# Mutating a nanobody against a DUF86 protein

The target is a DUF86 domain-containing protein from Neisseriaceae.

Target sequence: MKIDRRQDYLSHIRKAAQNAIDFNQGLLLSDFLADERTQQATVMSLLIVGEAAAKLVNDYPEFTEANAHIPWHSMRGMRNRIAHGYFDIDWTVVWQTVQTALPDLLDKLVDVRGLK

Starting nanobody, numbered sequentially along the chain: QVQLVESGGGVVQPGRSLRLSCAASGSVAFIYEMGWYRQAPGKQRELVASIISSDGETNYADSVKGRFTISRDNSKNTMYLQMNSLKPEDTAVYYCYAISYFLAVKRSGDGDDYWGQGTQVTVSS

In silico complex, binder last:
């Protein structure tokens, strides 16, 4: 019996994205830039988002192609860039990702097709 | 994925105007920044203008300030560059670009940016 992991990987993305949002709730950019603990927790969440997206791209390419409104390849690229360039992280961009892109990603993940 | 298609280039006389367009398609909701670079023959590519998606903040090269205006129509996912008072030194291939919210690292100019194919602008007598 084949095990379909799409729901699992999607739940990993949702949980990690929500965590990153929650970790930064109520912070100003200046708070985030001065808070190394929150920065590291946020980056770990983004790594999970990117890794789960990579699994979906690699293991379920027809699913990701059918849902091209989600930037799966950009999310995978994010994981690779963070993993290999951690000393070059742009914390202002990361903060903007959490404040703007992650809520929109969560909203768009409700509308994915092809899970059956 | 984002695809960018430029239009509006051409040949014009000095002092005239052109309006460039860049239509974006695909996962456009996740664009952090859009803008224009240009490259004249034998020269390095230079930033002309940029616009941030979240608040509309713009930035211009000094050489174009007061003459060029960047704007974005979010309902059409299209960015514009209004180029007034054109000079011969504005002659170049103009490239539309976009940067994703998922970049995460400092931009190096050869990363995961999206680029159009370019449109030629020629200003000559």
């Amino acid at each position: 019996m084949k095990i379909d992991r799409r729901q699992d990987y999607l739940s990993h993305i949702r949980k990690a994205a929500q965590n990153a949002i929650d970790f930064n709730q109520g912070l100003l950019l200046s708070d985030f830039l001065a808070d190394e603990r929150t920065q590291q927790a946020t980056v770990m969440s983004l790594l999970i988002v990117g890794e789960a997206a990579a699994k979906l791209v690699n293991d379920y390419p027809e699913f990701t192609e059918a849902n091209a409104h989600i930037p799966w390849h950009s999310m995978r690229g994010m994981r690779n860039r963070i993993a290999h360039g951690y000393f070059d992280i742009d914390w202002t961009v990361v903060w903007q990702t959490v404040q703007t892109a992650l809520p929109d990603l969560l909203d768009k993940l409700v509308d994915v097709r092809g899970l059956k | 994925q984002v695809q960018l298609v430029e239009s509006g280039g051409g040949v014009v006389q000095p002092g005239r105007s052109l309006r460039l367009s860049c239509a974006a398609s695909g996962s456009v909701a996740f664009i952090y920044e859009m803008g224009w670079y240009r490259q004249a023959p034998g020269k390095q590519r230079e930033l002309v203008a940029s616009i941030i998606s979240s608040d509309g903040e713009t930035n211009y090269a000094d050489s174009v300030k007061g003459r060029f205006t960047i704007s974005r129509d979010n309902s059409k996912n299209t960015m514009y560059l209004q180029m007034n008072s054109l000079k011969p030194e504005d002659t170049a291939v103009y490239y539309c670009y976009a940067i994703s919210y998922f970049l995460a690292v400092k931009r190096s100019g050869d990363g995961d940016d999206y680029w159009g194919q370019g449109t030629q602008v020629t200003v000559s007598s």

Every structure and effect on binding described here came from computation, and none was measured.

## 1. F30W, F102I, K106W and D112L

In the binder's CDR1, F30 lay against target P71, A101, D104, L105 and K108. In CDR3, F102 packed against a largely nonpolar target patch including P71, M75 and M78, K106 made a backbone hydrogen bond with target D88, and D112 formed a salt bridge with target R81.

The modelled interface deteriorated sharply, leaving no reliable pose. Reshaping both aromatic residues or removing the bridging charge could have been responsible, but the effects could not be separated.

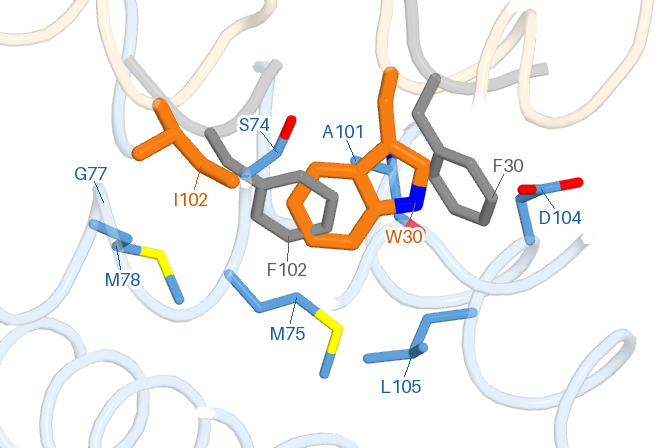
F102I and F30W are shown with old side chains in gray, new ones in orange, and target residues including M75, M78 and L105 in blue. These views use one predicted model apiece and draw its polar contacts as dashes; only those that persist from model to model count as bonds in the text.

## 2. S54A, S100D, F102D and L103N

Binder S54, in CDR2, had no stable contact, and S100 in CDR3 only grazed target S74. F102 covered the methionine patch, while L103 rested on target R81.

This mutant ranked far worse and could not be placed with confidence. Burying an aspartate against methionines is usually costly, making F102D a plausible suspect.

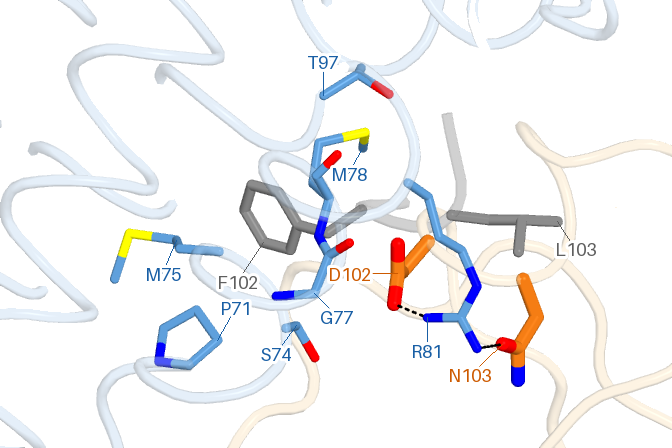
F102D and L103N are shown near target M75, M78 and R81.

## 3. S27G, F30L, F102S and Y114W

Binder S27, in CDR1, touched target P71, as did the rings of F30 and F102. Y114, in CDR3, hydrogen-bonded to target S74.

The set was predicted to be very harmful, and no dependable pose emerged. Losing both rings may have removed too much nonpolar surface.

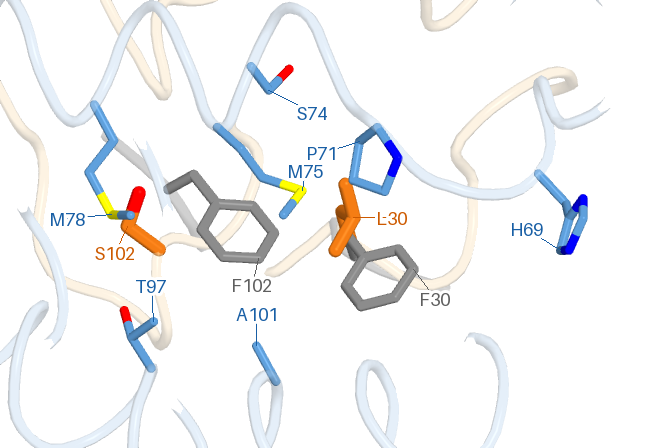
F102S and F30L are overlaid on the incumbent's pose beside target P71, M75 and A101.

## 4. S27T

This mutation added a methyl group to binder S27, which sat against P71 in a target loop.

The modelled interface improved, and the mutant became the incumbent. T27 kept the proline contact, and binder Y32 gained one with target V93. The methyl may have steadied CDR1, although the contacts did not establish this.

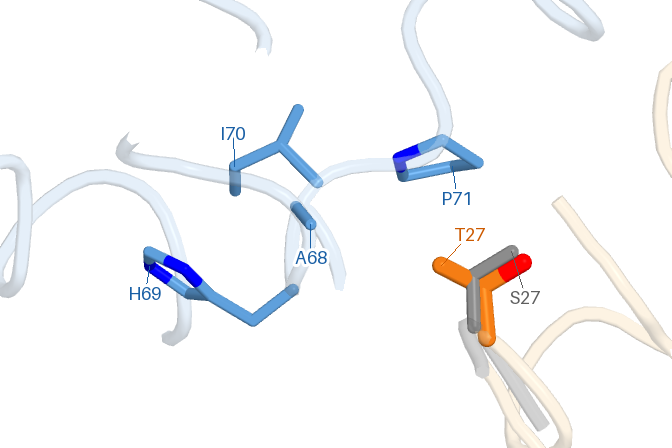
S27T is shown beside target A68, H69, I70 and P71.

## 5. T27F, V105T, D112S and Y114L

Binder T27 touched target P71. In CDR3, V105 had packed against target R81 and D88 in the starting model, while D112 paired with R81 and Y114 bonded to target S74.

The mutant ranked far below the incumbent, with no trustworthy pose. Crowding at position 27 and the loss of polar bonds were both possible causes.

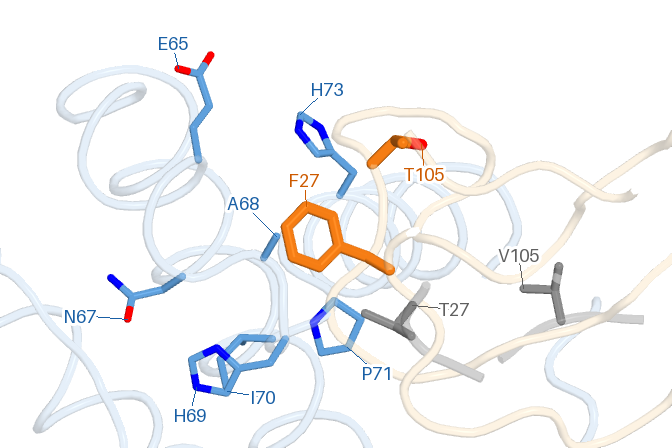
V105T and T27F are overlaid on the incumbent's pose, with target H69, P71 and H73 drawn.

## 6. S100T

Binder S100 made only glancing contact with target S74.

This small change was predicted to be severely harmful, and the pose became uncertain. Threonine's branch might have disturbed CDR3 in this sequence, but so faint a contact did not explain the result.

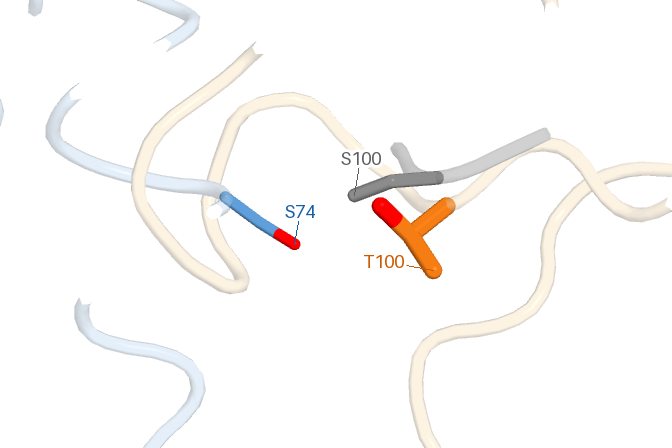
S100T is overlaid on the incumbent's pose next to target S74.

## 7. K106T

Binder K106 lay against D88 and D90 in a target loop, with a backbone hydrogen bond to D88.

The mutant ranked better and replaced the incumbent. T106 packed against target R81, D88 and I89, and binder L103 and V105 reached target G77 and M78, respectively. Some contacts were lost, including backbone hydrogen bonds from binder Y101 and F102. The lysine had formed no salt bridge despite its acidic neighbours, and a shorter residue may have let CDR3 settle more snugly.

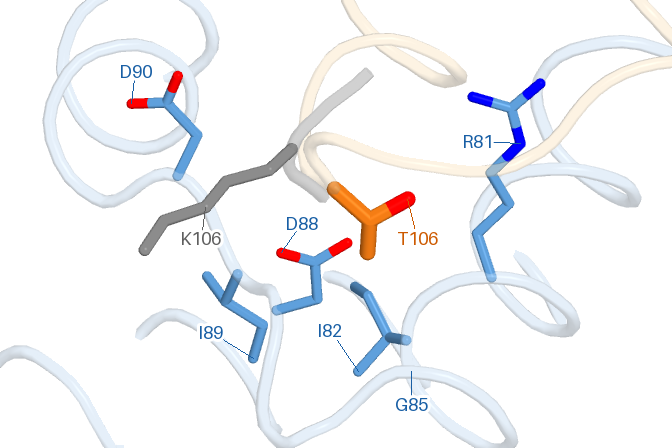
K106T is shown among target R81, D88, I89 and D90.

## 8. T27S, Y32S, S54K and V105I

Binder T27 now touched target H69, I70 and P71, Y32 in CDR1 rested on target V93, and S54 brushed target Q96. V105 packed against target M78, I82 and V94, with a backbone hydrogen bond to D90.

The modelled interface deteriorated greatly. S27 retained only P71, neither S32 nor K54 held a contact, and binder Y101 lost target T97. I105 kept valine's partners, and binder R107 gained a salt bridge with target D90. The lost packing probably outweighed that gain.

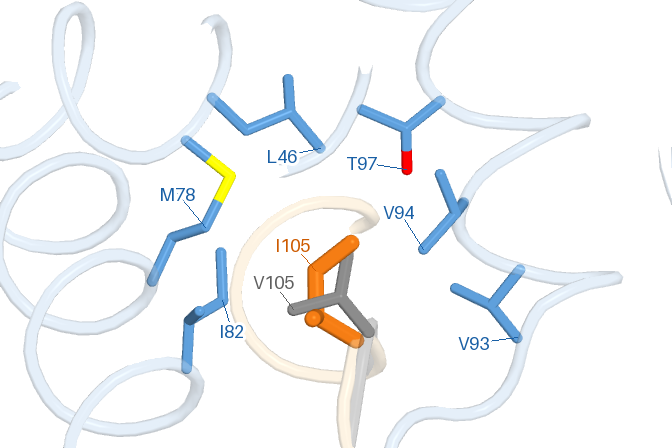
V105I is shown against target M78, I82 and V94.

## 9. Y101I, F102V, R107M and D112A

In CDR3, Y101 lay along the target helix at Q96, T97, T100 and A101, and F102 covered the methionines. Binder R107 formed a salt bridge and a backbone hydrogen bond with target D88, whereas D112 had no steady partner in this model.

These mutations were predicted to be highly harmful, and no convincing pose remained. Smaller branched residues may have been poor substitutes for the rings, and methionine could not supply arginine's charge.

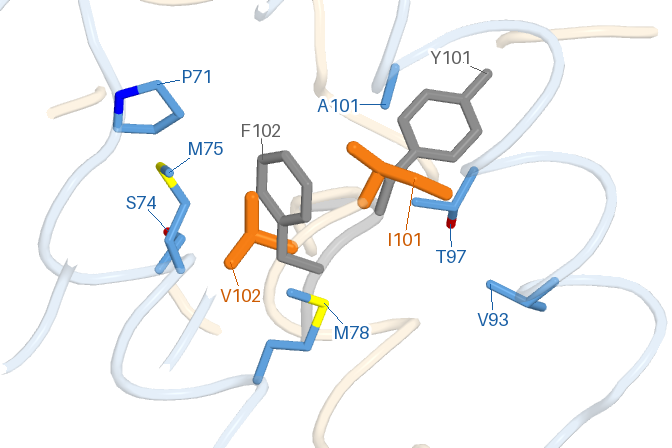
Y101I and F102V are overlaid on the incumbent's pose near target M75, M78, T97 and A101.

## 10. Y101L

Binder Y101 spanned target Q96, T97, T100 and A101.

The leucine mutant ranked worse. It still touched Q96 and T97 but no longer T100 or A101, suggesting that this stretch of helix needed a ring's reach as well as hydrophobicity.

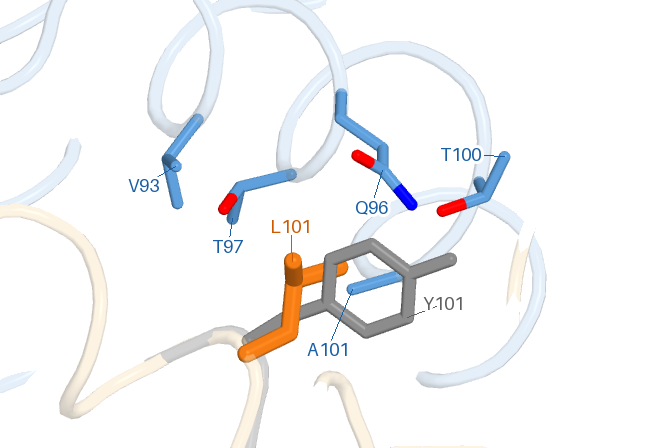
Y101L is shown along target Q96, T97, T100 and A101.

## 11. S54Y, Y101S, V105S and R107Y

Binder S54 skimmed target Q96, and Y101 lay along the same helix. V105 sat against target M78, I82 and V94, while R107 paired with target D88.

The modelled interface deteriorated drastically, with no confident placement. The serines probably left nonpolar surfaces uncovered, and the loss of R107's charge may have added to the damage.

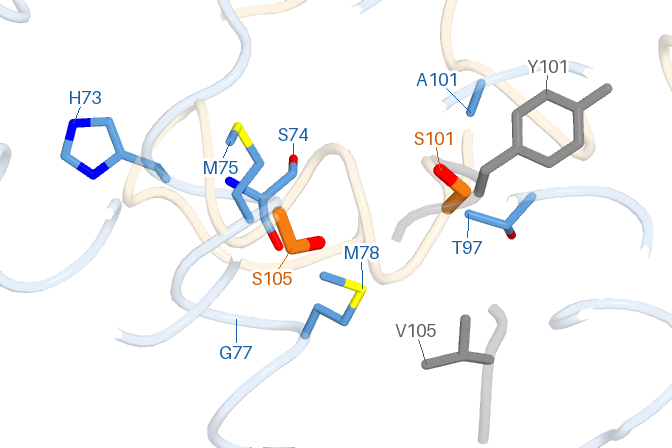
Y101S and V105S are overlaid on the incumbent's pose, with target M78, T97 and A101 drawn.

## 12. T27S, I99R, S100T and S108G

Binder T27 packed against target H69, I70 and P71. In CDR3, I99 had no lasting contact, S100 grazed target S74, and S108 hydrogen-bonded to target D88.

The combination was predicted to be helpful and became the incumbent. S27 hydrogen-bonded to the backbone of target A68 and H69, T100 to target S74, and the G108 backbone to target R81. R99 made no steady contact. Binder framework residue Q1 gained bonds to target A68 and H73, while binder F102 and Y114 lost target S74, and T106 lost target D88.

The new hydrogen bonds may explain the gain, but no single mutation could be credited. S100T had been very harmful alone in an earlier incumbent, so its effect apparently depended on the surrounding sequence.

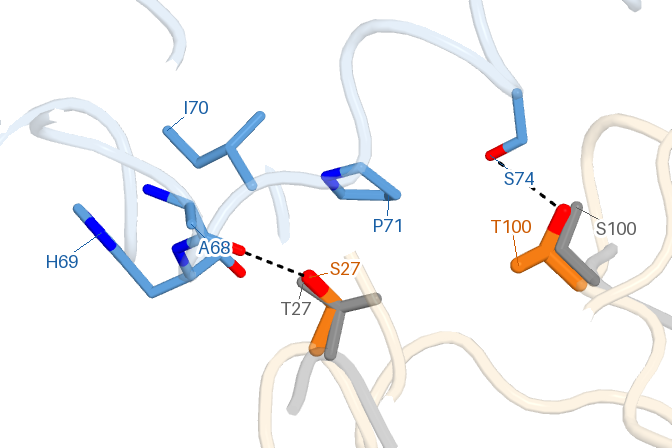
T27S and S100T are shown with target A68, H69, P71 and S74.

## 13. S53I

Binder S53, in CDR2, had no regular contact with the target.

The mutation was predicted to be harmless, with no clear gain, so the incumbent stayed. Isoleucine also found no partner, which probably explained its neutrality.

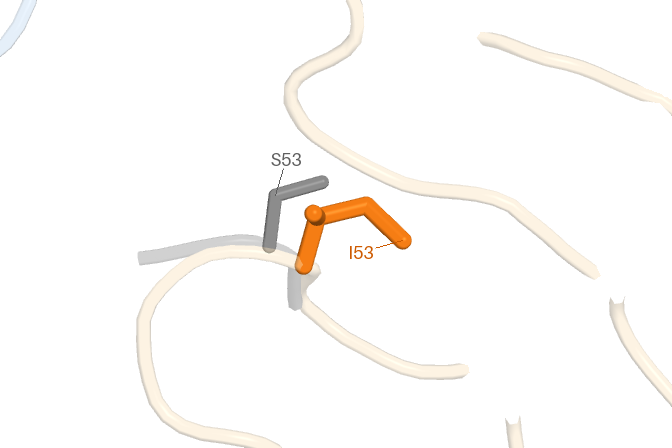
S53I is shown with no target residue close enough to draw.

## 14. Y101F

This mutation removed the hydroxyl from binder Y101, which packed against target Q96, T97, T100 and A101.

The mutant ranked about level and was not carried forward. Phenylalanine preserved all those contacts, as leucine had not, suggesting that the ring mattered and the hydroxyl was dispensable.

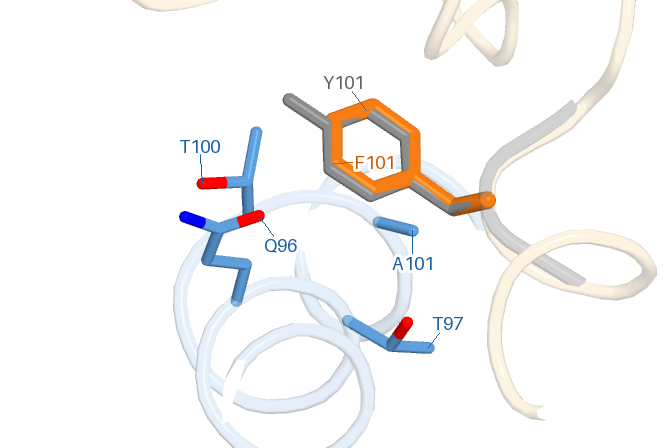
Y101F is shown against target Q96, T97, T100 and A101.

## 15. G109D

Binder G109, in CDR3, was only just within reach of target R81.

The modelled interface was essentially unchanged in quality, and the incumbent was retained. D109 brushed target R81 and F87, and binder T106 regained target D88. No salt bridge formed at position 109, so the added charge probably contributed little.

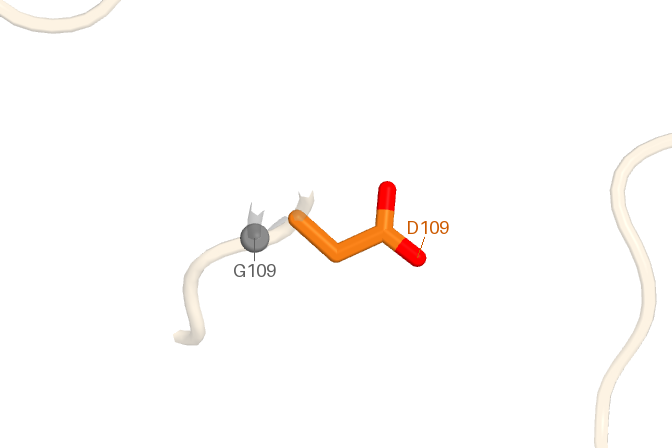
G109D is shown with no target residue near enough to draw.

## The overall best design

Mutant 12 was the overall best, ranking far above the start with a confidently predicted interface. It carried I99R, S100T, K106T and S108G, with position 27 back to serine.

Final sequence: QVQLVESGGGVVQPGRSLRLSCAASGSVAFIYEMGWYRQAPGKQRELVASIISSDGETNYADSVKGRFTISRDNSKNTMYLQMNSLKPEDTAVYYCYARTYFLAVTRGGDGDDYWGQGTQVTVSS

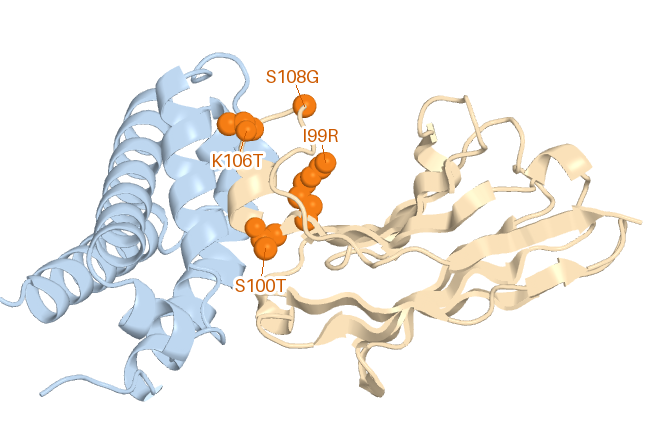
The final complex is shown with the target in pale blue, the binder in pale orange, and side chains that differ from the start as orange spheres.

## What this target wants

The predictions favor a nonpolar core on the target's helices. At binder position 101, either tyrosine or phenylalanine covered target Q96, T97, T100 and A101. Binder F102 covered target M75 and M78, F30 lay between target P71 and L105, and V105 met target M78, I82 and V94. Every mutant that replaced F30 or F102 ranked far worse, though always with other mutations present.

Around this core, the predictions favor threonine over lysine at binder position 106 and a small hydroxyl-bearing residue at 27. The best model also had hydrogen bonds from binder Q1 to target A68 and H73, from binder T100 to target S74, and from the R107 backbone to target D88, plus a salt bridge between binder D112 and target R81.

They argue against shrinking the aromatic residues, putting polar groups into the core, or expecting gains from peripheral positions such as 53 and 109. Even an added methyl, as at binder position 100, needs judging in the sequence that will carry it.